A binder for this site on a DUF2577 family protein from Listeria had to cover a largely nonpolar surface, formed by a helix and the strands beside it, while accommodating the polar and charged groups around it. Burying hydrocarbon is generally favorable, but burying a polar group without a partner is costly.

Target sequence: MKRQIQQIVMGIMQTSGSADFIPALVVSDTPLRIKIKDNDKLILEDEQLILSETVSEKALASGDSVMLGQLQGGQQFFVIDKIAR

Starting binder, a 79-residue helical minibinder: SNAEIRRRKQLVELSKQLLALLEYMVEELGEPTPENKYLLYLMRKVIRLAKKIIKGEATEEDIFNYKVAAFSVVPRIMN

The predicted pose of the binder on its target:
């Protein structure tokens, strides 16, 4: 059931093109720096990142994979949560 | 376009499946505990938004919030 829910949610994340959901890697936790996968030149930090309440209550660590939501305008990214393995 | 219509139908079908599974899990969890109250909050939020999507009443903002909440449920149930 838990894996079934995970698969359904991942399918939901991919259904619409109206909002972009992008996997990324935490490369530093203090200060928080996040690299979008497939773009070694794009490192996000500080004002470019908006944390969810969930992420704010948990410590992200270097090496963690996260899902980003791209906000309207494309300049800020919402850090949704860690990607479950 | 036909591709856009197909993606919308897929969202609705997946949301029906998710809704059924989450309603079952919420019932199984029963009373909130300090350990699971945020998870229950997220599940109930996903349930409300899934119902709007299935009825065709969800805005783009609702769909965005739905995807955020649904994604946040996953790591909490995978423990």
């Amino acid at each position: 059931m838990k894996r079934q829910i995970q698969q359904i949610v991942m399918g939901i994340m991919q259904t619409s093109g109206s909002a972009d959901f992008i996997p990324a890697l935490v490369v530093s936790d203090t200060p928080l720096r996040i690299k979008i996968k497939d773009n070694d030149k794009l490192i996000l930090e500080d004002e470019q990142l908006i944390l969810s309440e969930t992420v704010s209550e948990k410590a992200l660590a270097s090496g963690d994979s996260v899902m980003l939501g791209q906000l309207q305008g494309g300049q800020q990214f919402f850090v949704i949560d860690k990607i479950a393995r | 376009s036909n591709a856009e219509i197909r993606r919308r139908k897929q969202l609705v079908e997946l949301s029906k499946q998710l809704l059924a599974l989450l309603e079952y899990m919420v019932e199984e969890l029963g009373e909130p505990t300090p350990e699971n109250k945020y998870l229950l909050y997220l599940m109930r939020k996903v349930i409300r938004l899934a119902k709007k999507i299935i009825k065709g009443e969800a805005t783009e903002e609702d769909i965005f919030n739905y995807k955020v909440a649904a994604f946040s449920v996953v790591p909490r149930i995978m423990n």

All structures and changes in binding were computed, not measured. Each step tested a mutation on the best design up to that point, called the current lead.

## Step 1: L11I

With L11I, predicted affinity showed no departure from the current lead. In the binder's first helix, either side chain rested against target I12 and T15. The two isomers apparently served equally well, and leucine stayed.

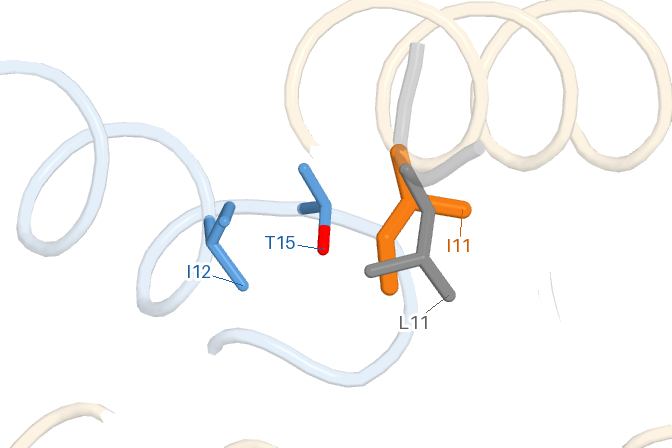
L11I beside target I12 and T15, with the old side chain gray, the new one orange and target residues blue. These views use one predicted model apiece and draw its polar contacts as dashes; the description keeps to bonds found in a majority of the models.

## Step 2: P75Q

The binder bearing P75Q outperformed the current lead in the predictions, and the mutation was kept. Proline, in the third helix, had only grazed target D81, K82 and A84. Glutamine hydrogen-bonded to the A84 backbone, and binder S72 gained a hydrogen bond to target D81. These bonds probably outweighed some packing lost by binder F71.

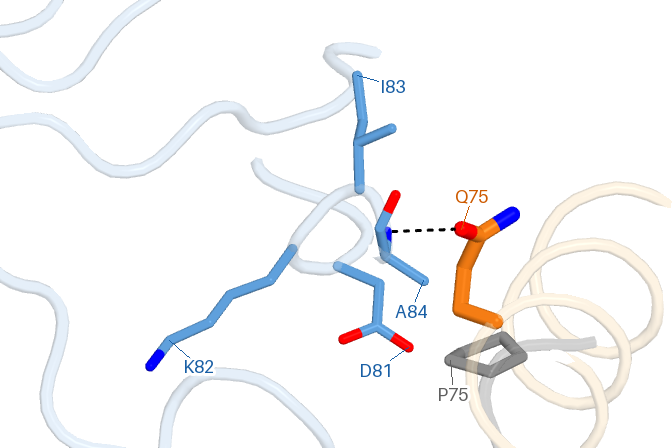
P75Q with target D81, K82, I83 and A84.

## Step 3: L14W

Compared with the current lead, L14W brought no change in predicted affinity. This first-helix leucine lay against target I8, G11 and I12, and tryptophan added T15. There seemed to be room for a large ring but no reward, so leucine remained.

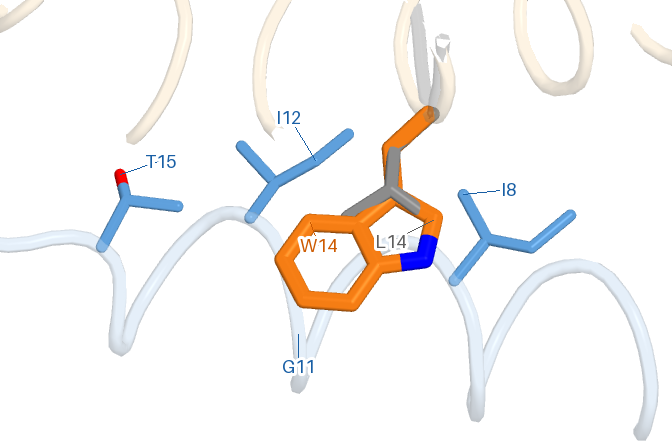
L14W with target I8, G11, I12 and T15.

## Step 4: Y38M

Predicted affinity with Y38M stayed level with the current lead, and the mutation was set aside. Tyrosine, in the second helix, both touched and hydrogen-bonded to target T54. Methionine kept only the packing, suggesting that the bond contributed little.

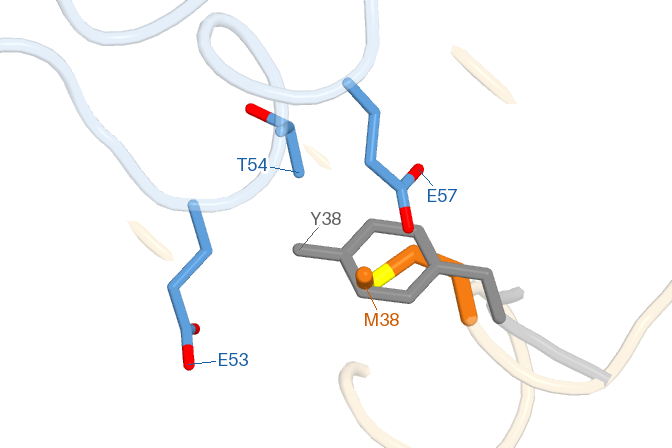
Y38M with target E53, T54 and E57.

## Step 5: K67I

The binder bearing K67I was predicted to outperform the current lead and replaced it. The third-helix lysine had lain across target I12, M13 and F21 while hydrogen-bonding to T15. Isoleucine gave up those bonds but kept all three nonpolar neighbors. This patch probably suited pure hydrocarbon better than a flexible, charged side chain.

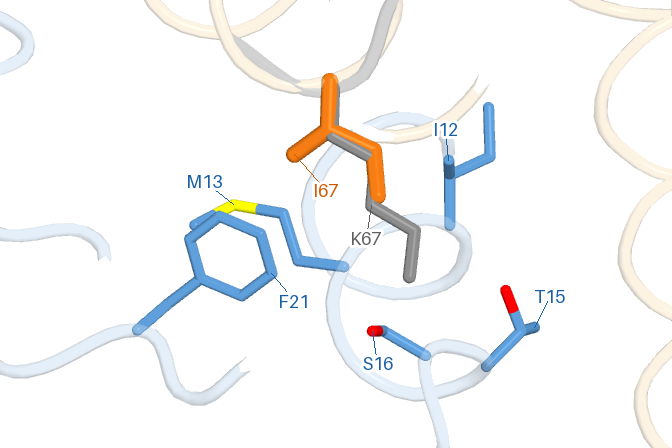
K67I with target I12, M13, T15, S16 and F21.

## Step 6: Y38I

Relative to the current lead, Y38I left computed affinity about the same and was not adopted. Tyrosine's packing and hydrogen bond with target T54 disappeared, and isoleucine merely brushed E57. Binder L42 now met T54, perhaps compensating.

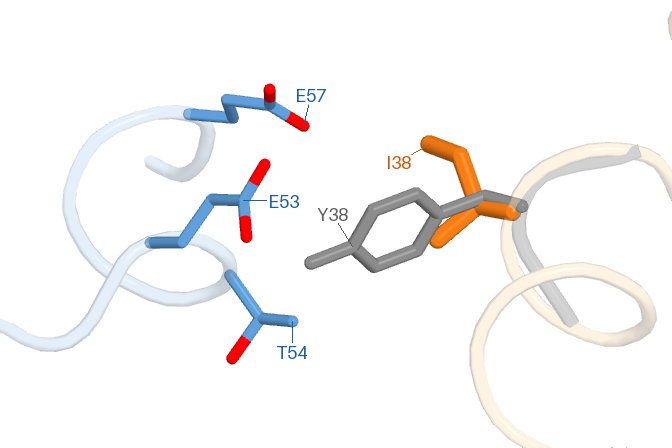
Y38I with target E53, T54 and E57.

## Step 7: L11Y

Predicted affinity with L11Y declined from the current lead, so leucine stayed. Tyrosine retained target I12 and T15 and reached S16, but binder Y38 lost its packing on target T54, and binder F64 lost target G69. The bulkier ring may have shifted how the binder sat.

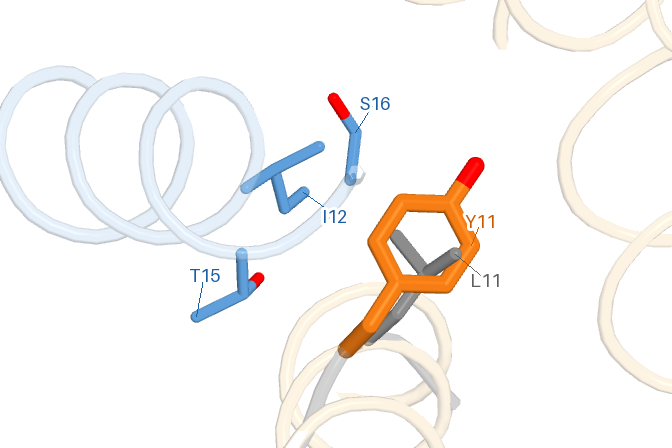
L11Y with target I12, T15 and S16.

## Step 8: V74S

The binder bearing V74S surpassed the current lead in predicted binding and was carried forward. This third-helix valine had touched target I5, Q6 and V9. Serine kept the last two, while binder L18 picked up target I5. A smaller side chain may have let the helices settle differently. Elsewhere, hydrogen bonds from binder Y38 to target T54 and from binder E60 to target S18 were lost.

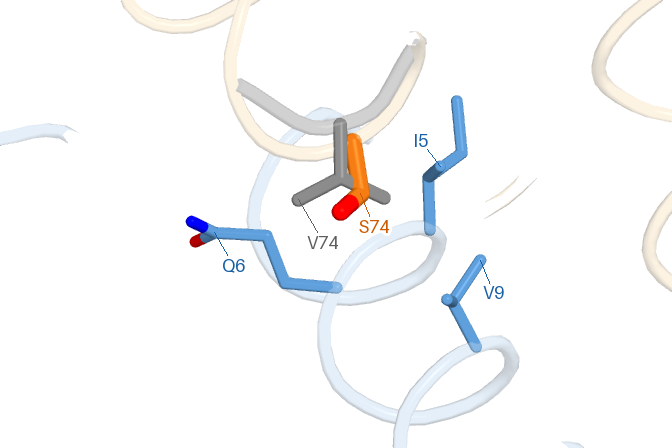
V74S with target I5, Q6 and V9.

## Step 9: S72A

Against the current lead, S72A showed a loss of predicted affinity and was dropped. The third-helix serine had touched and hydrogen-bonded to target D81, whereas alanine met only T54. Removing the hydroxyl probably deprived that carboxylate of a useful partner.

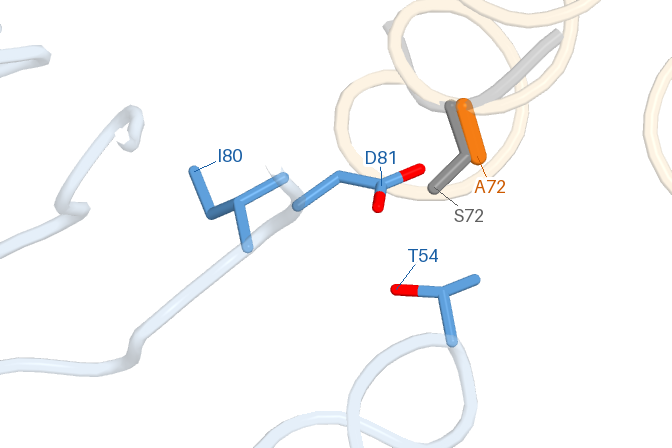
S72A with target T54, I80 and D81.

## Step 10: R7Y

Computed affinity with R7Y fell below the current lead, and arginine was retained. In the first helix, arginine had contacted target T15 and G17, while tyrosine contacted T15 and S16. Binder L11 lost target T15 and binder L18 lost target I12, so the rigid ring may have loosened this helix's fit.

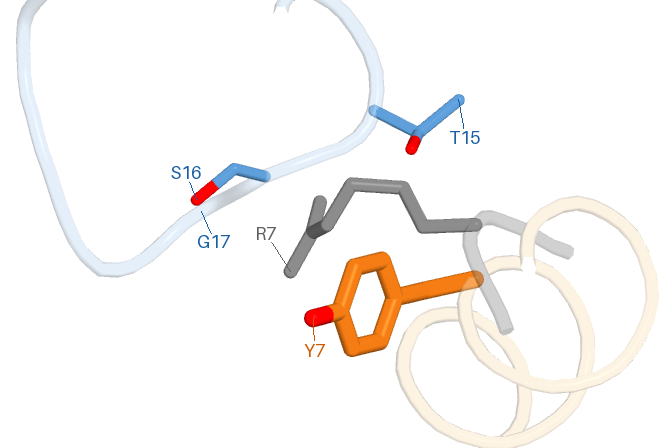
R7Y with target T15, S16 and G17.

## Step 11: F71Q

The binder bearing F71Q was predicted to underperform the current lead by a wide margin and was discarded. From the third helix, phenylalanine had reached target M13, M67, I80 and D81, spanning helix and strands. Glutamine kept only M13. Its polar amide was probably a poor filler for this mostly nonpolar pocket.

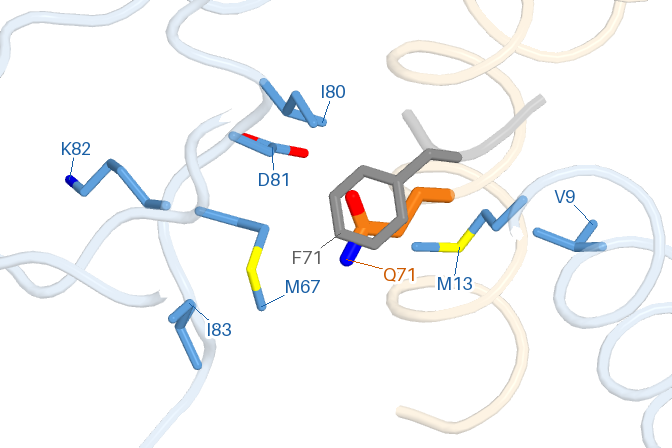
F71Q with target V9, M13, M67, I80, D81, K82 and I83.

## Step 12: A70V

Compared with the current lead, A70V lost predicted affinity, so alanine stayed. Both residues touched target V9 from the third helix, but with valine, binder L18, F64 and I67 lost target V9, A19 and I12, respectively. The extra methyl groups may have wedged the surfaces apart.

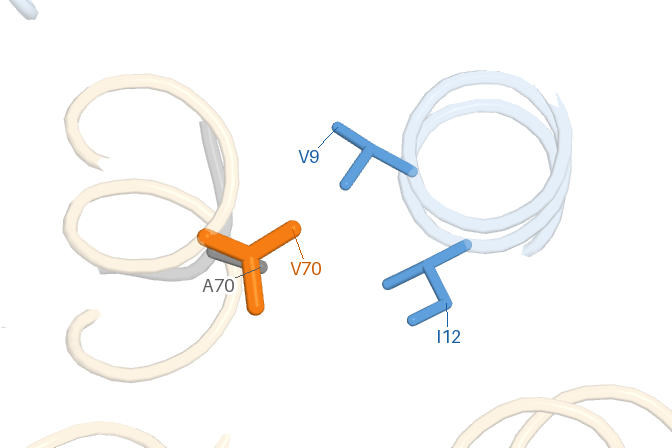
A70V with target V9 and I12.

## Step 13: M25Y

Predicted affinity with M25Y matched the current lead, which stayed unchanged. The first-helix methionine touched target M1. Tyrosine added K2, while binder L18 lost target I5. Extra contact at the target's terminus apparently brought no net benefit.

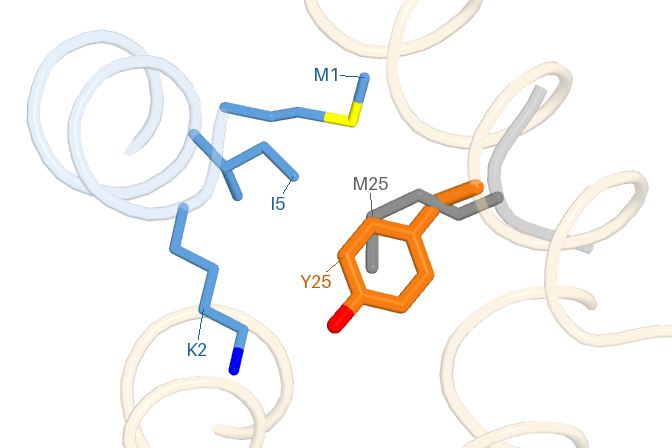
M25Y with target M1, K2 and I5.

## Step 14: R76E

The binder bearing R76E fell far short of the current lead in predicted binding and was rejected. The third-helix arginine had formed a salt bridge with target D81 and a hydrogen bond to the T54 backbone, despite lying near the positive K58. Glutamate paired with K58 but lost both interactions and placed negative charge beside D81. Complementing D81 appeared to matter much more.

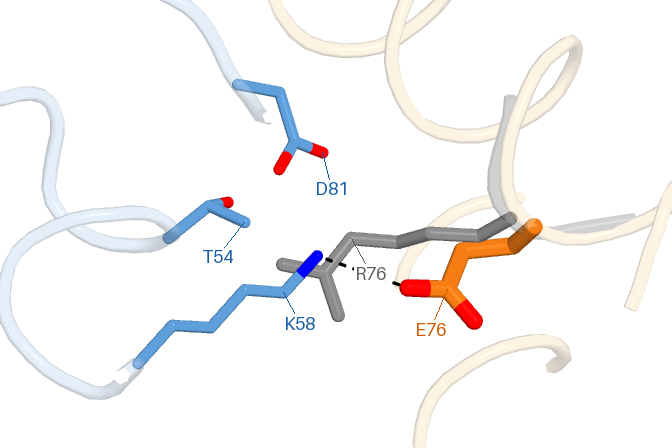
R76E with target T54, K58 and D81.

## Step 15: Y38I

Relative to the current lead, which now included V74S, Y38I gained predicted affinity and was kept. Tyrosine had touched target T54 and E57, while isoleucine touched T54 alone. Binder Y41 also reached T54, and binder E60 regained its hydrogen bond to target S18. The same mutation had been neutral in step 6, so its value seemed to depend on context, perhaps because tyrosine now had no hydrogen bond to give up.

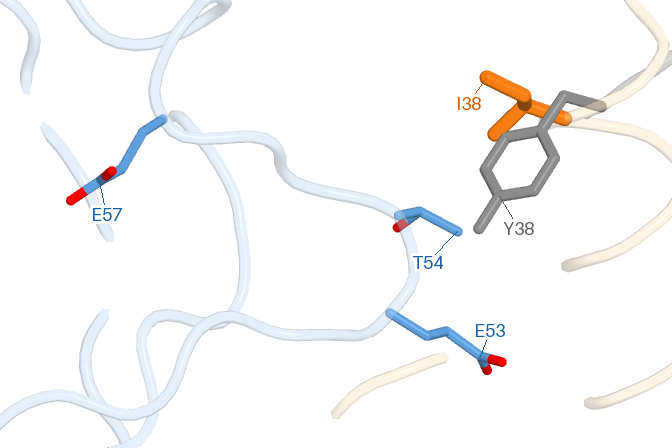
Y38I with target E53, T54 and E57.

## Step 16: F64T

Predicted affinity with F64T declined from the current lead, and phenylalanine stayed. Its ring, on the third helix, had covered target A19, F21, G69, L71 and F78. Threonine made no lasting contact, and was probably too short to cover this nonpolar face of the strands.

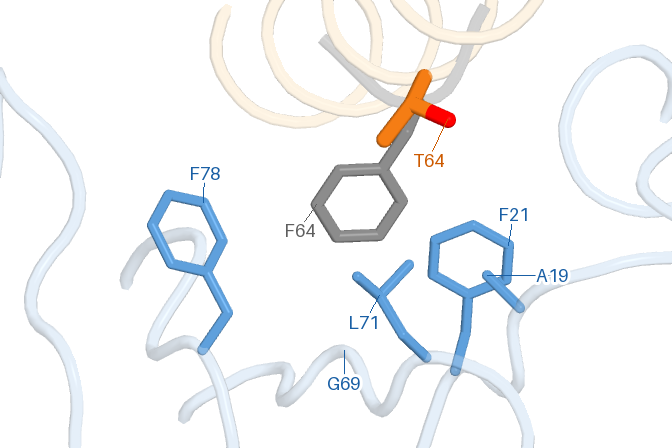
F64T with target A19, F21, G69, L71 and F78.

## Step 17: F71L

The binder bearing F71L greatly underperformed the current lead in the predictions and was not kept. Leucine retained target M13 and I80 and added V9 and F21, but lost M67 and D81. Binder I38 and Y41 also lost their packing on target T54. Hydrophobicity alone seemed insufficient, suggesting a need for the ring's shape and reach.

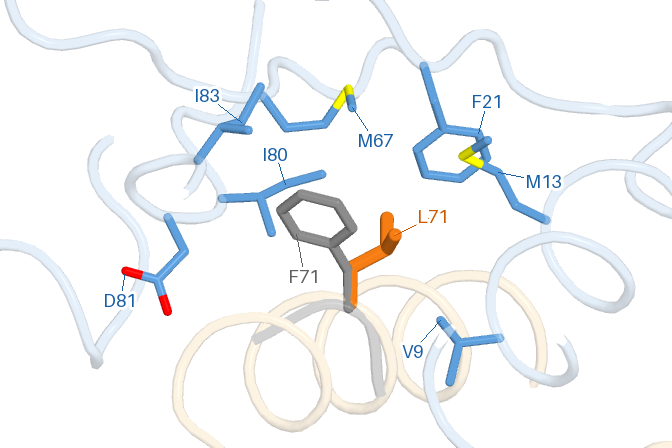
F71L with target V9, M13, F21, M67, I80, D81 and I83.

## Step 18: F71Y

Compared with the current lead, F71Y showed no change in predicted affinity, so phenylalanine remained. Tyrosine preserved target M13, M67 and I80, trading D81 for V9. Unlike glutamine and leucine, both aromatic residues reached M67, supporting the idea that the ring mattered.

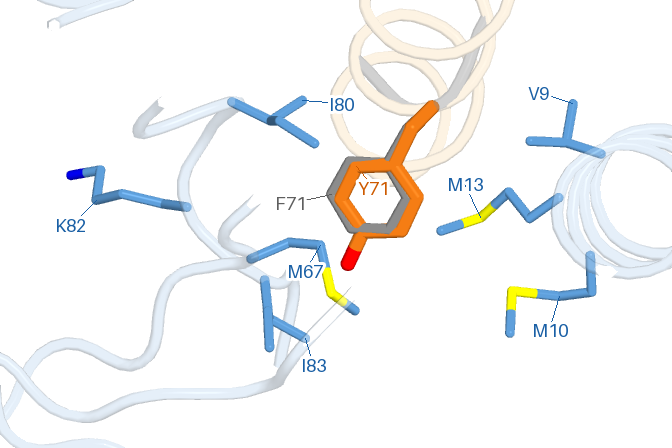
F71Y with target V9, M10, M13, M67, I80, K82 and I83.

## What the predictions favored

The best design overall carried Y38I+K67I+V74S+P75Q. It was predicted to bind far better than the start, with a confidently modelled interface.

Final binder: SNAEIRRRKQLVELSKQLLALLEYMVEELGEPTPENKILLYLMRKVIRLAKKIIKGEATEEDIFNYIVAAFSVSQRIMN

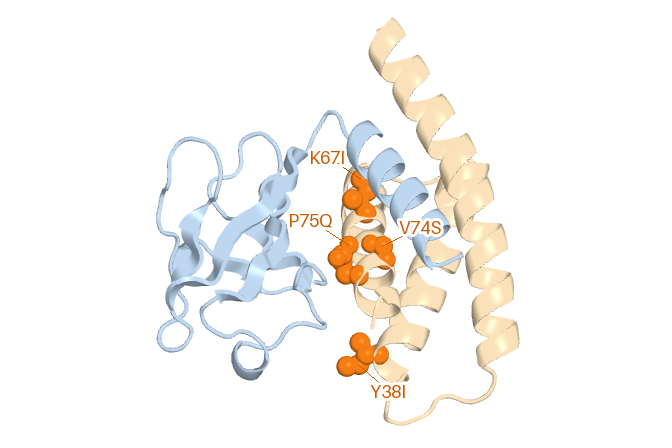
The final complex, with the target pale blue, the binder pale orange and side chains that differ from the start shown as orange spheres.

The predictions favored a nonpolar core on the binder's third helix: an aromatic ring at 71 against target M13, M67 and I80, phenylalanine at 64 over the strands, and isoleucine at 67 against target I12, M13 and F21. Small residues suited binder positions 70 and 74, facing target V9. Leucines in the first helix lined the target's helix, and isoleucine at binder position 38 helped beside target T54 once serine occupied 74.

Around that core, the predictions favored well-paired polar groups, with binder S72 and R76 engaging target D81 and binder Q75 bonding to the target's A84 backbone. Larger rings at binder positions 14 and 25 offered no advantage. The changes to avoid were tyrosine at 7 or 11, shrinking 64, added bulk at 70, losing the hydroxyl at 72 and, above all, losing the ring at 71 or reversing the charge at 76.